# Fitting a minibinder to a sheet of mixed chemistry

A beta sheet gives a binder an awkward surface to grip. At this site, hydrophobic side chains lie beside acidic and basic ones, so a partner has to cover the greasy parts without stranding the charges. The target is glycine cleavage system protein R from Rhodospirillales, or possibly one domain of it.

Target sequence: MATSLVLTILGDDKPGFVEVLASAVTANGANWLESRMTHLAGKFAGIVHIEAPEQELSAVSAALKALSSQDLQIVVEQSGTVSATGNHSTHVLELTGSDHPGIVHDFTRVLAGRKISIEELITDTDSASMAGGKVFRATAVIRVPETVDVTDLQNDLEELANDLMVDISLGEDP

The starting binder has 64 residues, arranged as an N-terminal loop and two helices.

Starting sequence: SNFPFSGITLDEMRRLMREALAIVEEFRERNRDDPDLARAFERRGEALAAIFEEQLAEKARRAS

Co-folded model of the target and the binder:
Amino acid sequence: MATSLVLTILGDDKPGFVEVLASAVTANGANWLESRMTHLAGKFAGIVHIEAPEQELSAVSAALKALSSQDLQIVVEQSGTVSATGNHSTHVLELTGSDHPGIVHDFTRVLAGRKISIEELITDTDSASMAGGKVFRATAVIRVPETVDVTDLQNDLEELANDLMVDISLGEDP
Amino acid sequence: SNFPFSGITLDEMRRLMREALAIVEEFRERNRDDPDLARAFERRGEALAAIFEEQLAEKARRAS
């Protein structure tokens, strides 16, 4: 069963970005159906229509959002999503830990299972300076349904942190 | 905001907005027989317009 994702992209017109985006789509089991881009004055804006299996939607959406940067904004909309308006609270979630394969996929899949939407996700991998290992960092802007208690969310995030062996903090003032 | 509108004039930004929104409307209309997909394009268009309007207002304030 396949579901559509609709992306809007806005940013600096850089060589190779469309290839990076297409690679992320393919790497996450999705299919690029069509797109249209417009360019003006070194900027571009574009629409992309993607199809993905339902179980991969949250992971591919998060991977695409993780490509966002200070000079590139990607916003993802799932077909058949109930209205984004409604009683939700917005929080900033910070995650730090040892990098390992699939950490973004695991993290986002757990959030999706609790009906928490990821509005933005920025990820980074740095080498630890003296230790020589890799440190994974993620900053996520999440939308939490009003039916979810923030204290319960914090407890759930601590459980997730233990499972992924990462540190998670909720950094927004409510 | 983390929005990349430096180096573009107010008029250029308005043109980019109009072109982007026209693309969204074209995609919405072409997919009208799939209501969920058409609604997704509609919602993206509304969100994109809101982003552009906010950034246009910010740019106009800086230009004055």

Every structure and every effect on binding here comes from computation, with no experiment behind it. Each variant is built from the best design so far, the incumbent, and compared with it. All substitutions are in the binder.

## 1. What do S6A and R30F do together?

The binder's Ser6 makes a backbone hydrogen bond to target Lys43. Its Arg30, in the first helix, forms a salt bridge with target Glu34 and lies near the like-charged Arg36.

Result: The variant is predicted to bind worse and has no reliable pose. Phenylalanine cannot form a salt bridge, which may matter, but either substitution could be responsible.

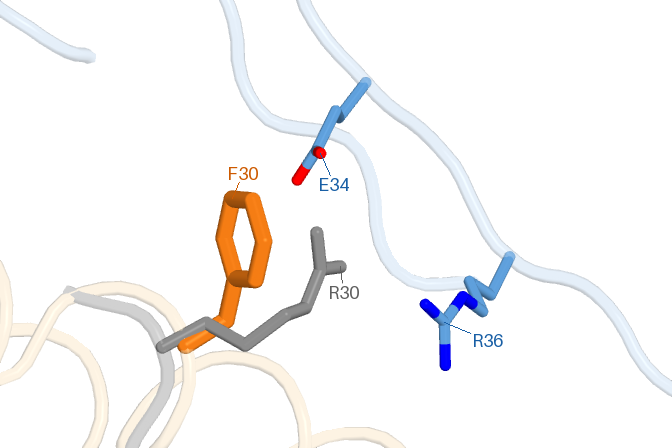
R30F beside target Glu34 and Arg36, with the old side chain gray, the new one orange and target residues blue. Here and below, any dashes link polar atoms that lie close in one sampled model; the description keeps to bonds found in a majority of the models.

## 2. How do L16M and L37H fare?

Leu16, in the binder's first helix, rests on target Thr38, Leu40 and Ala45. Leu37, in its second, contacts target His49 and makes a backbone hydrogen bond to Ser79.

Result: This pair is far inferior by the score. With no trustworthy pose, the contacts cannot explain why.

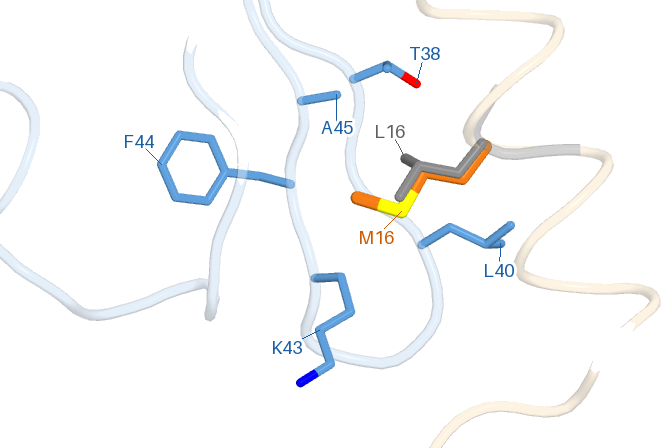
L16M laid onto the earlier pose, near target Thr38, Leu40 and Ala45.

## 3. What does a hydroxyl do at position 27?

F27Y alters a first-helix ring that lies across target Glu34, Ser35, Arg36 and Ile47.

Result: The score is essentially unchanged, and the incumbent stays. Tyrosine keeps these neighbors except Ser35, suggesting that the ring does the work and the hydroxyl adds little.

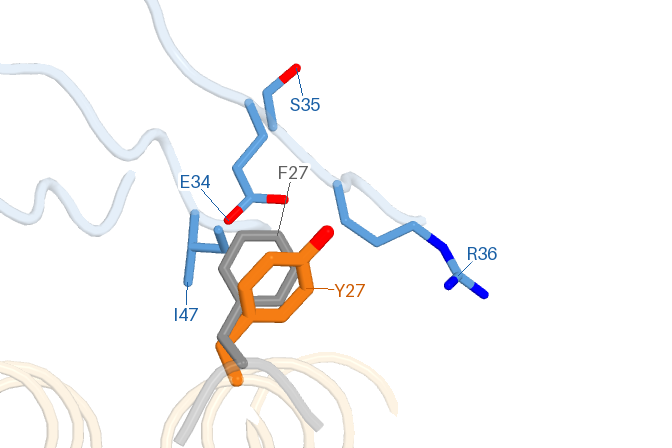
F27Y with target Glu34, Ser35, Arg36 and Ile47.

## 4. How does an acid fare near a target lysine?

I8D changes a loop isoleucine that sits against target Ala41 and Lys43.

Result: Predicted binding is worse, and the pose is uncertain. Lysine has a long hydrocarbon stem below its charge, and isoleucine probably covers that stem better than a short carboxylate can.

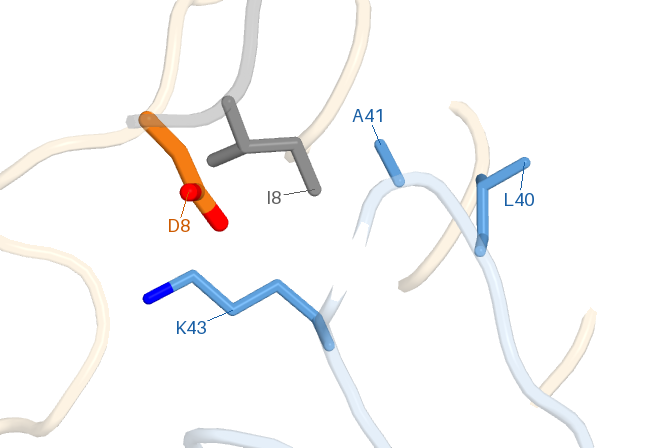
I8D near target Leu40, Ala41 and Lys43.

## 5. Proline or leucine at position 4?

P4L replaces a loop proline whose contact is a backbone hydrogen bond to target Lys43.

Result: The variant is far superior by the score and becomes the incumbent. Leu4 keeps the hydrogen bond and reaches target Leu10 and Asp71, while the binder's Phe5 now leans on target Lys43. The added hydrophobic packing likely outweighs small contact losses in the helices.

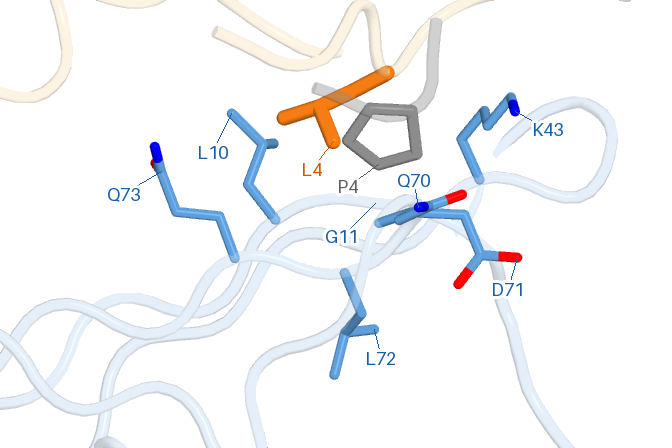
P4L among target Leu10, Lys43, Asp71 and their neighbors.

## 6. What happens with L4S and F27Y?

The binder's Leu4 contacts target Leu10, Asp71 and Lys43, while its Phe27 covers target Glu34 through Arg36, plus Ile47.

Result: The model predicts far worse binding. Ser4 only grazes target Lys43, and the binder's Phe5 loses that neighbor. Since F27Y alone was neutral in the starting design, removing the leucine is the likelier cause.

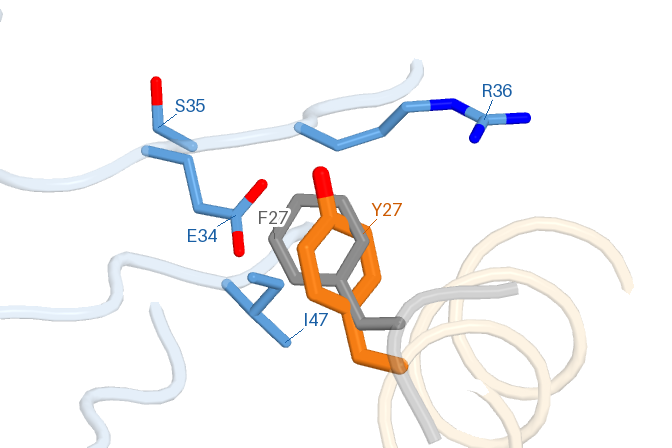
F27Y against target Glu34, Ser35, Arg36 and Ile47.

## 7. What does glutamine do at position 23?

I23Q puts a polar amide in the first helix, where isoleucine touches target Arg36, Thr38 and Ile47.

Result: The score stays about level, so the substitution is not kept. Gln23 retains only target Arg36, and the binder's Glu19 loses its hydrogen bond to target Thr38. The contacts do not explain why this costs so little.

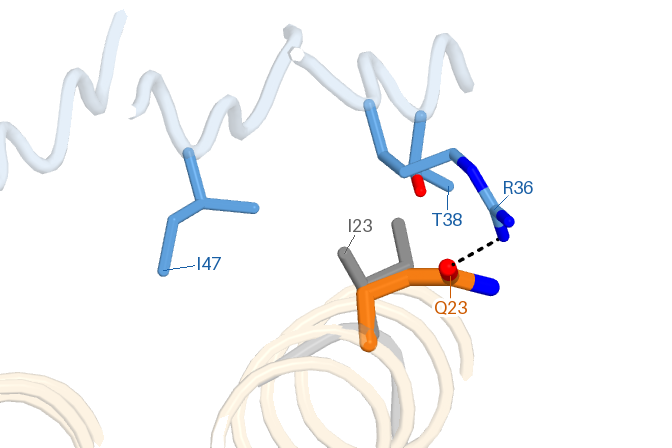
I23Q with target Arg36, Thr38 and Ile47.

## 8. How do E19H and F27L combine?

Both sit in the binder's first helix. Glu19 hydrogen-bonds to target Thr38, and Phe27 spans target Glu34 through Arg36, plus Ile47.

Result: By the score, the combination is far inferior. His19 touches target Thr38 without the hydrogen bond, and Leu27 misses target Ser35. Variants 7 and 3 tolerated those same losses separately, so the missing aromatic ring is a suspect, though it is not tested alone.

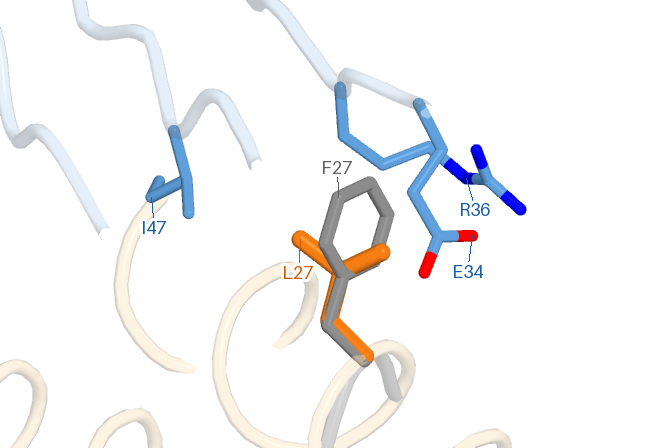
F27L near target Glu34, Arg36 and Ile47, with the old binder laid onto the new pose.

## 9. Arginine or tyrosine at position 44?

R44Y changes a second-helix arginine that lies over target Val6 and Val75, hydrogen-bonds to Thr8 and forms a salt bridge with Glu77.

Result: Tyrosine is predicted to bind far worse. It still hydrogen-bonds to target Thr8, adds a bond to the Leu7 backbone and reaches Ile47, but gives up Val75 and the salt bridge. The new contacts apparently cannot replace a side chain that offers both a greasy stem and a charged tip.

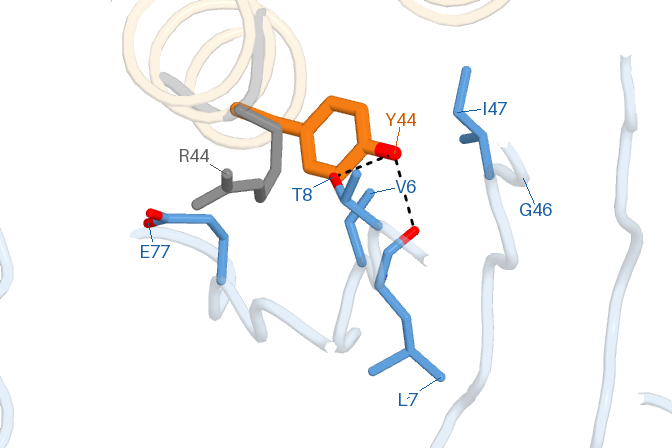
R44Y near target Val6, Leu7, Thr8 and Glu77, with the old binder laid onto the new pose.

## 10. What follows from V24R and L37W?

The binder's Val24, in the first helix, touches target Ile47. Its Leu37, in the second, touches target His49.

Result: The variant is far inferior by the score and cannot be placed with confidence. Both replacements are larger, and one puts charge beside a hydrophobic residue, so crowding or charge burial is plausible.

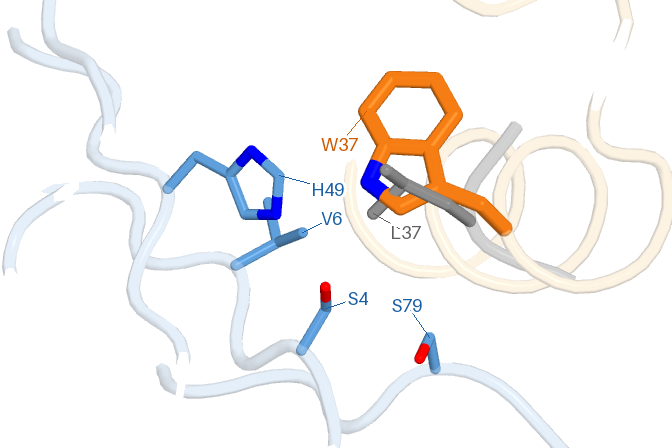
L37W laid onto the earlier pose, near target Ser4, Val6, His49 and Ser79.

## 11. What does N2S do alongside R44Y?

The binder's Asn2, in the loop, hydrogen-bonds to the backbone of target Gln70. Its Arg44 links target Val6, Thr8, Val75 and Glu77.

Result: Predicted binding is far worse, with no dependable pose. R44Y alone was already very costly, so little can be concluded about Ser2.

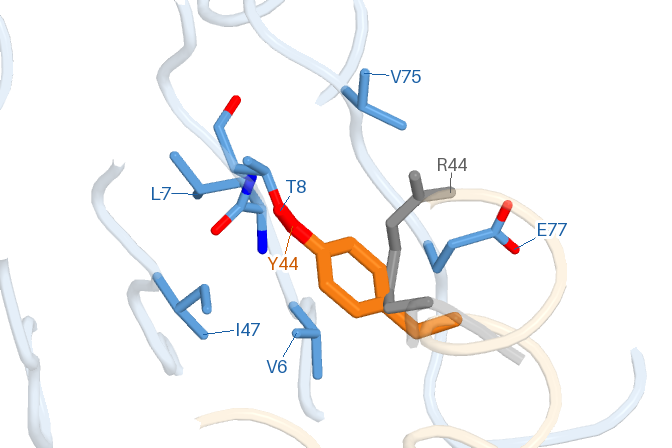
R44Y near target Val6, Thr8, Val75 and Glu77.

## 12. How do E12L and R30K compare?

In the binder's first helix, Glu12 rests on target Leu40, and Arg30 pairs with target Glu34 close to Arg36.

Result: The score hardly moves, and neither substitution is carried forward. Leu12 still touches target Leu40, while Lys30 keeps the salt bridge without the close approach to target Arg36. Each seems to preserve its predecessor's role.

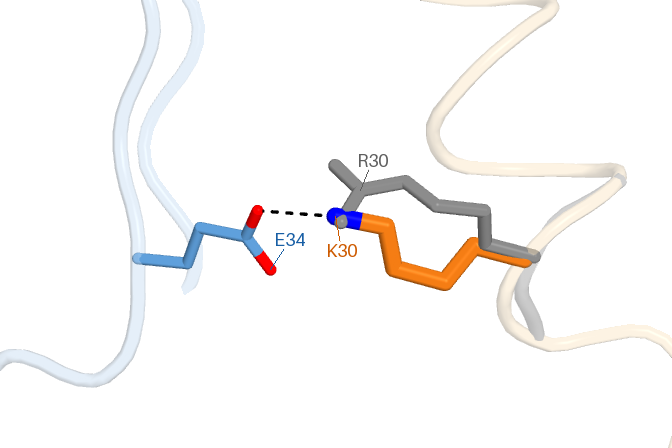
R30K with target Glu34, the old binder laid onto the new pose.

## 13. Alanine or aspartate at position 40?

A40D changes a small second-helix residue that sits against target Ser79.

Result: Aspartate is far inferior by the score. It gains a hydrogen bond to target Ser79, but the binder's Arg44 loses its bond to target Thr8 and its contact with Val75. Extra bulk and negative charge near target Glu77 may disturb this part of the interface.

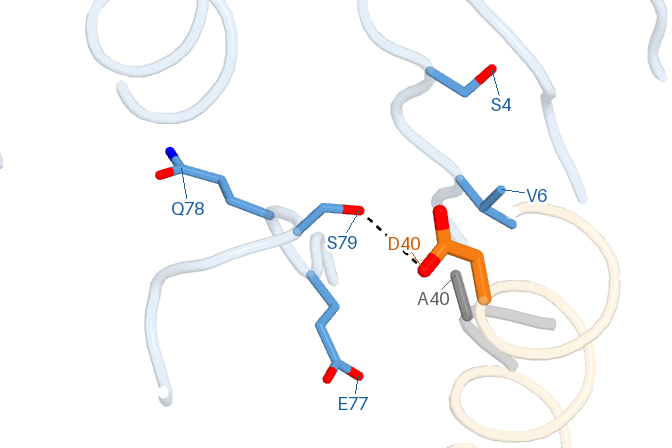
A40D near target Val6, Glu77 and Ser79.

## 14. What is the effect of L4R with D36E?

The binder's Leu4 lies on target Leu10 and Asp71 and bonds to Lys43 through its backbone. Asp36, in the second helix, touches target Ser79 and Gly80.

Result: This variant is predicted to bind far worse. Arg4 merely brushes target Gln70, and Glu36 keeps only faint contact. The binder's Phe3 takes over target Leu10 and Asp71 while its Asn2 leaves target Gln70, suggesting an unfavorable shift of the loop, although D36E may contribute.

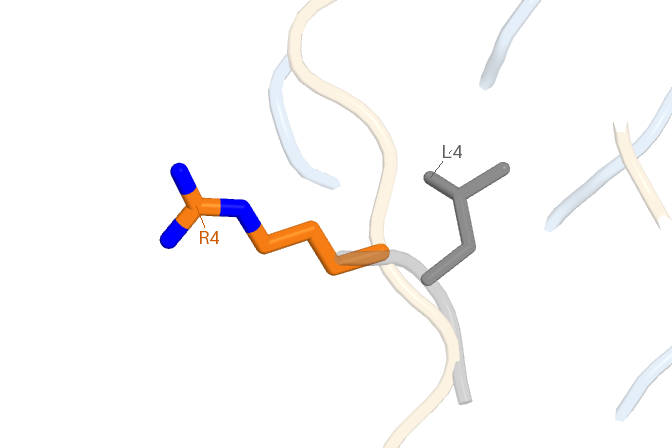
L4R with the old binder laid onto the new pose and no target residue near enough to draw.

## 15. Phenylalanine or tryptophan at position 5?

F5W enlarges a loop ring that contacts target Leu10 and Lys43.

Result: The variant is inferior by the score. Trp5 keeps the same partners and the binder's Leu4 gains neighbors, but its Asn2 loses the hydrogen bond to target Gln70. The larger ring may nudge the loop out of its preferred position.

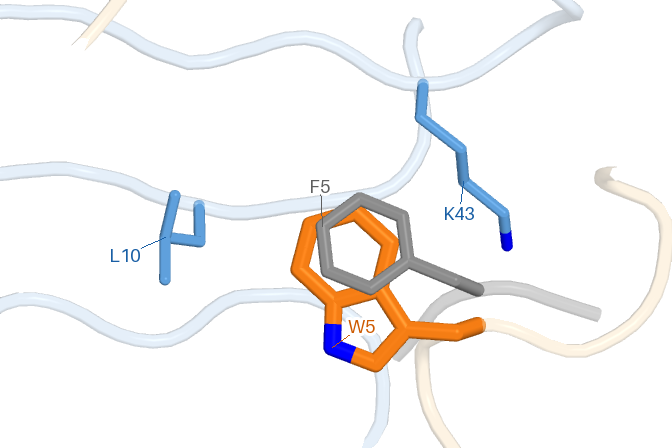
F5W with target Leu10 and Lys43.

## 16. How does the loop respond to L4Y and S6Y?

The binder's Leu4 and Ser6 both make backbone hydrogen bonds to target Lys43, and Leu4 also covers target Leu10 and Asp71.

Result: Far worse binding is predicted. Tyr6 keeps its bond, but Tyr4 only skims target Gln70, and the binder's Phe3 again moves onto target Leu10. The resemblance to variant 14 points toward position 4, without clearing S6Y.

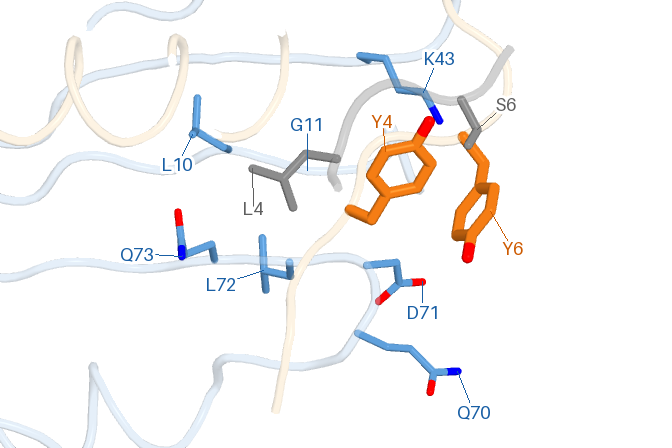
L4Y and S6Y near target Leu10, Lys43, Gln70 and Asp71.

## 17. What do S6P and N31H do together?

The binder's Ser6 bonds to target Lys43 through its backbone. Asn31, in the first helix, has no consistent target contact.

Result: The pair is superior by the score and becomes the incumbent. Pro6 keeps the backbone bond and may stiffen the loop, while His31 adds a hydrogen bond to target Glu34. Either or both could account for the gain.

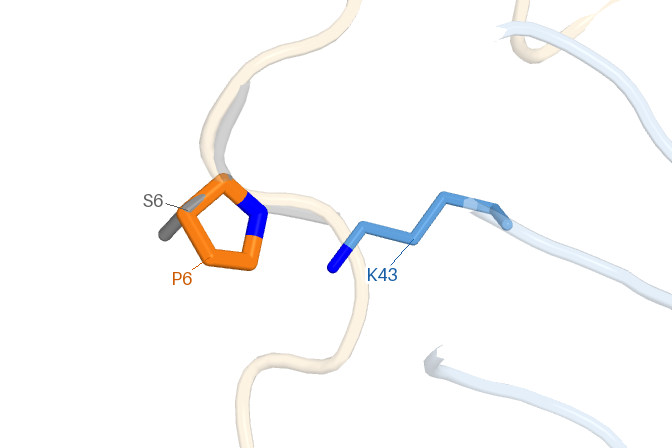
S6P beside target Lys43.

## What this target wants

The best design carries P4L, S6P and N31H. It has a confidently modelled interface and is predicted to bind far better than the start.

Final sequence: SNFLFPGITLDEMRRLMREALAIVEEFRERHRDDPDLARAFERRGEALAAIFEEQLAEKARRAS

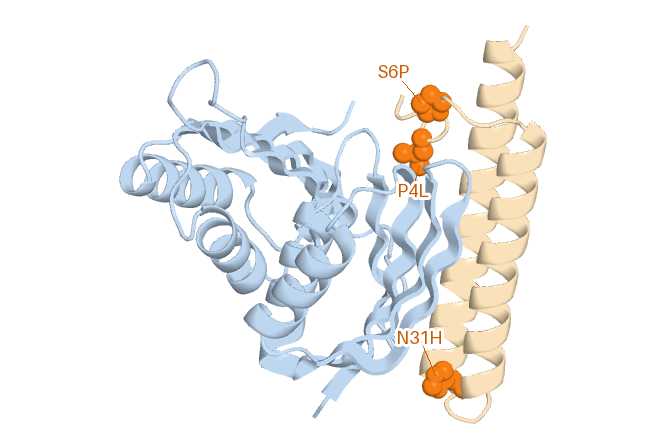
The final complex, with the target pale blue, the binder pale orange and the changed side chains as orange spheres.

In the binder's loop, the predictions favor medium-sized hydrophobic side chains around target Leu10 and Lys43: leucine at 4 above all, phenylalanine at 5 and isoleucine at 8. The backbone at 4 and 6 holds target Lys43.

In the first helix, they favor an aromatic ring at 27 over target Ile47, and a positive charge at 30 facing target Glu34. Histidine at 31 helps, or at least is tolerated, in combination with proline at 6. Positions 12 and 23 appear more forgiving. In the second helix, they favor arginine at 44 for target Thr8 and Glu77, with a small, neutral residue at 40.

The clearest things to avoid are aspartate at 8 or 40, tryptophan at 5 and tyrosine at 44. Paired substitutions also caution against replacing the binder's Leu4, Val24 or Leu37. On this surface, a new hydrogen bond does not guarantee better predicted binding if it comes at the expense of existing packing or charge pairing.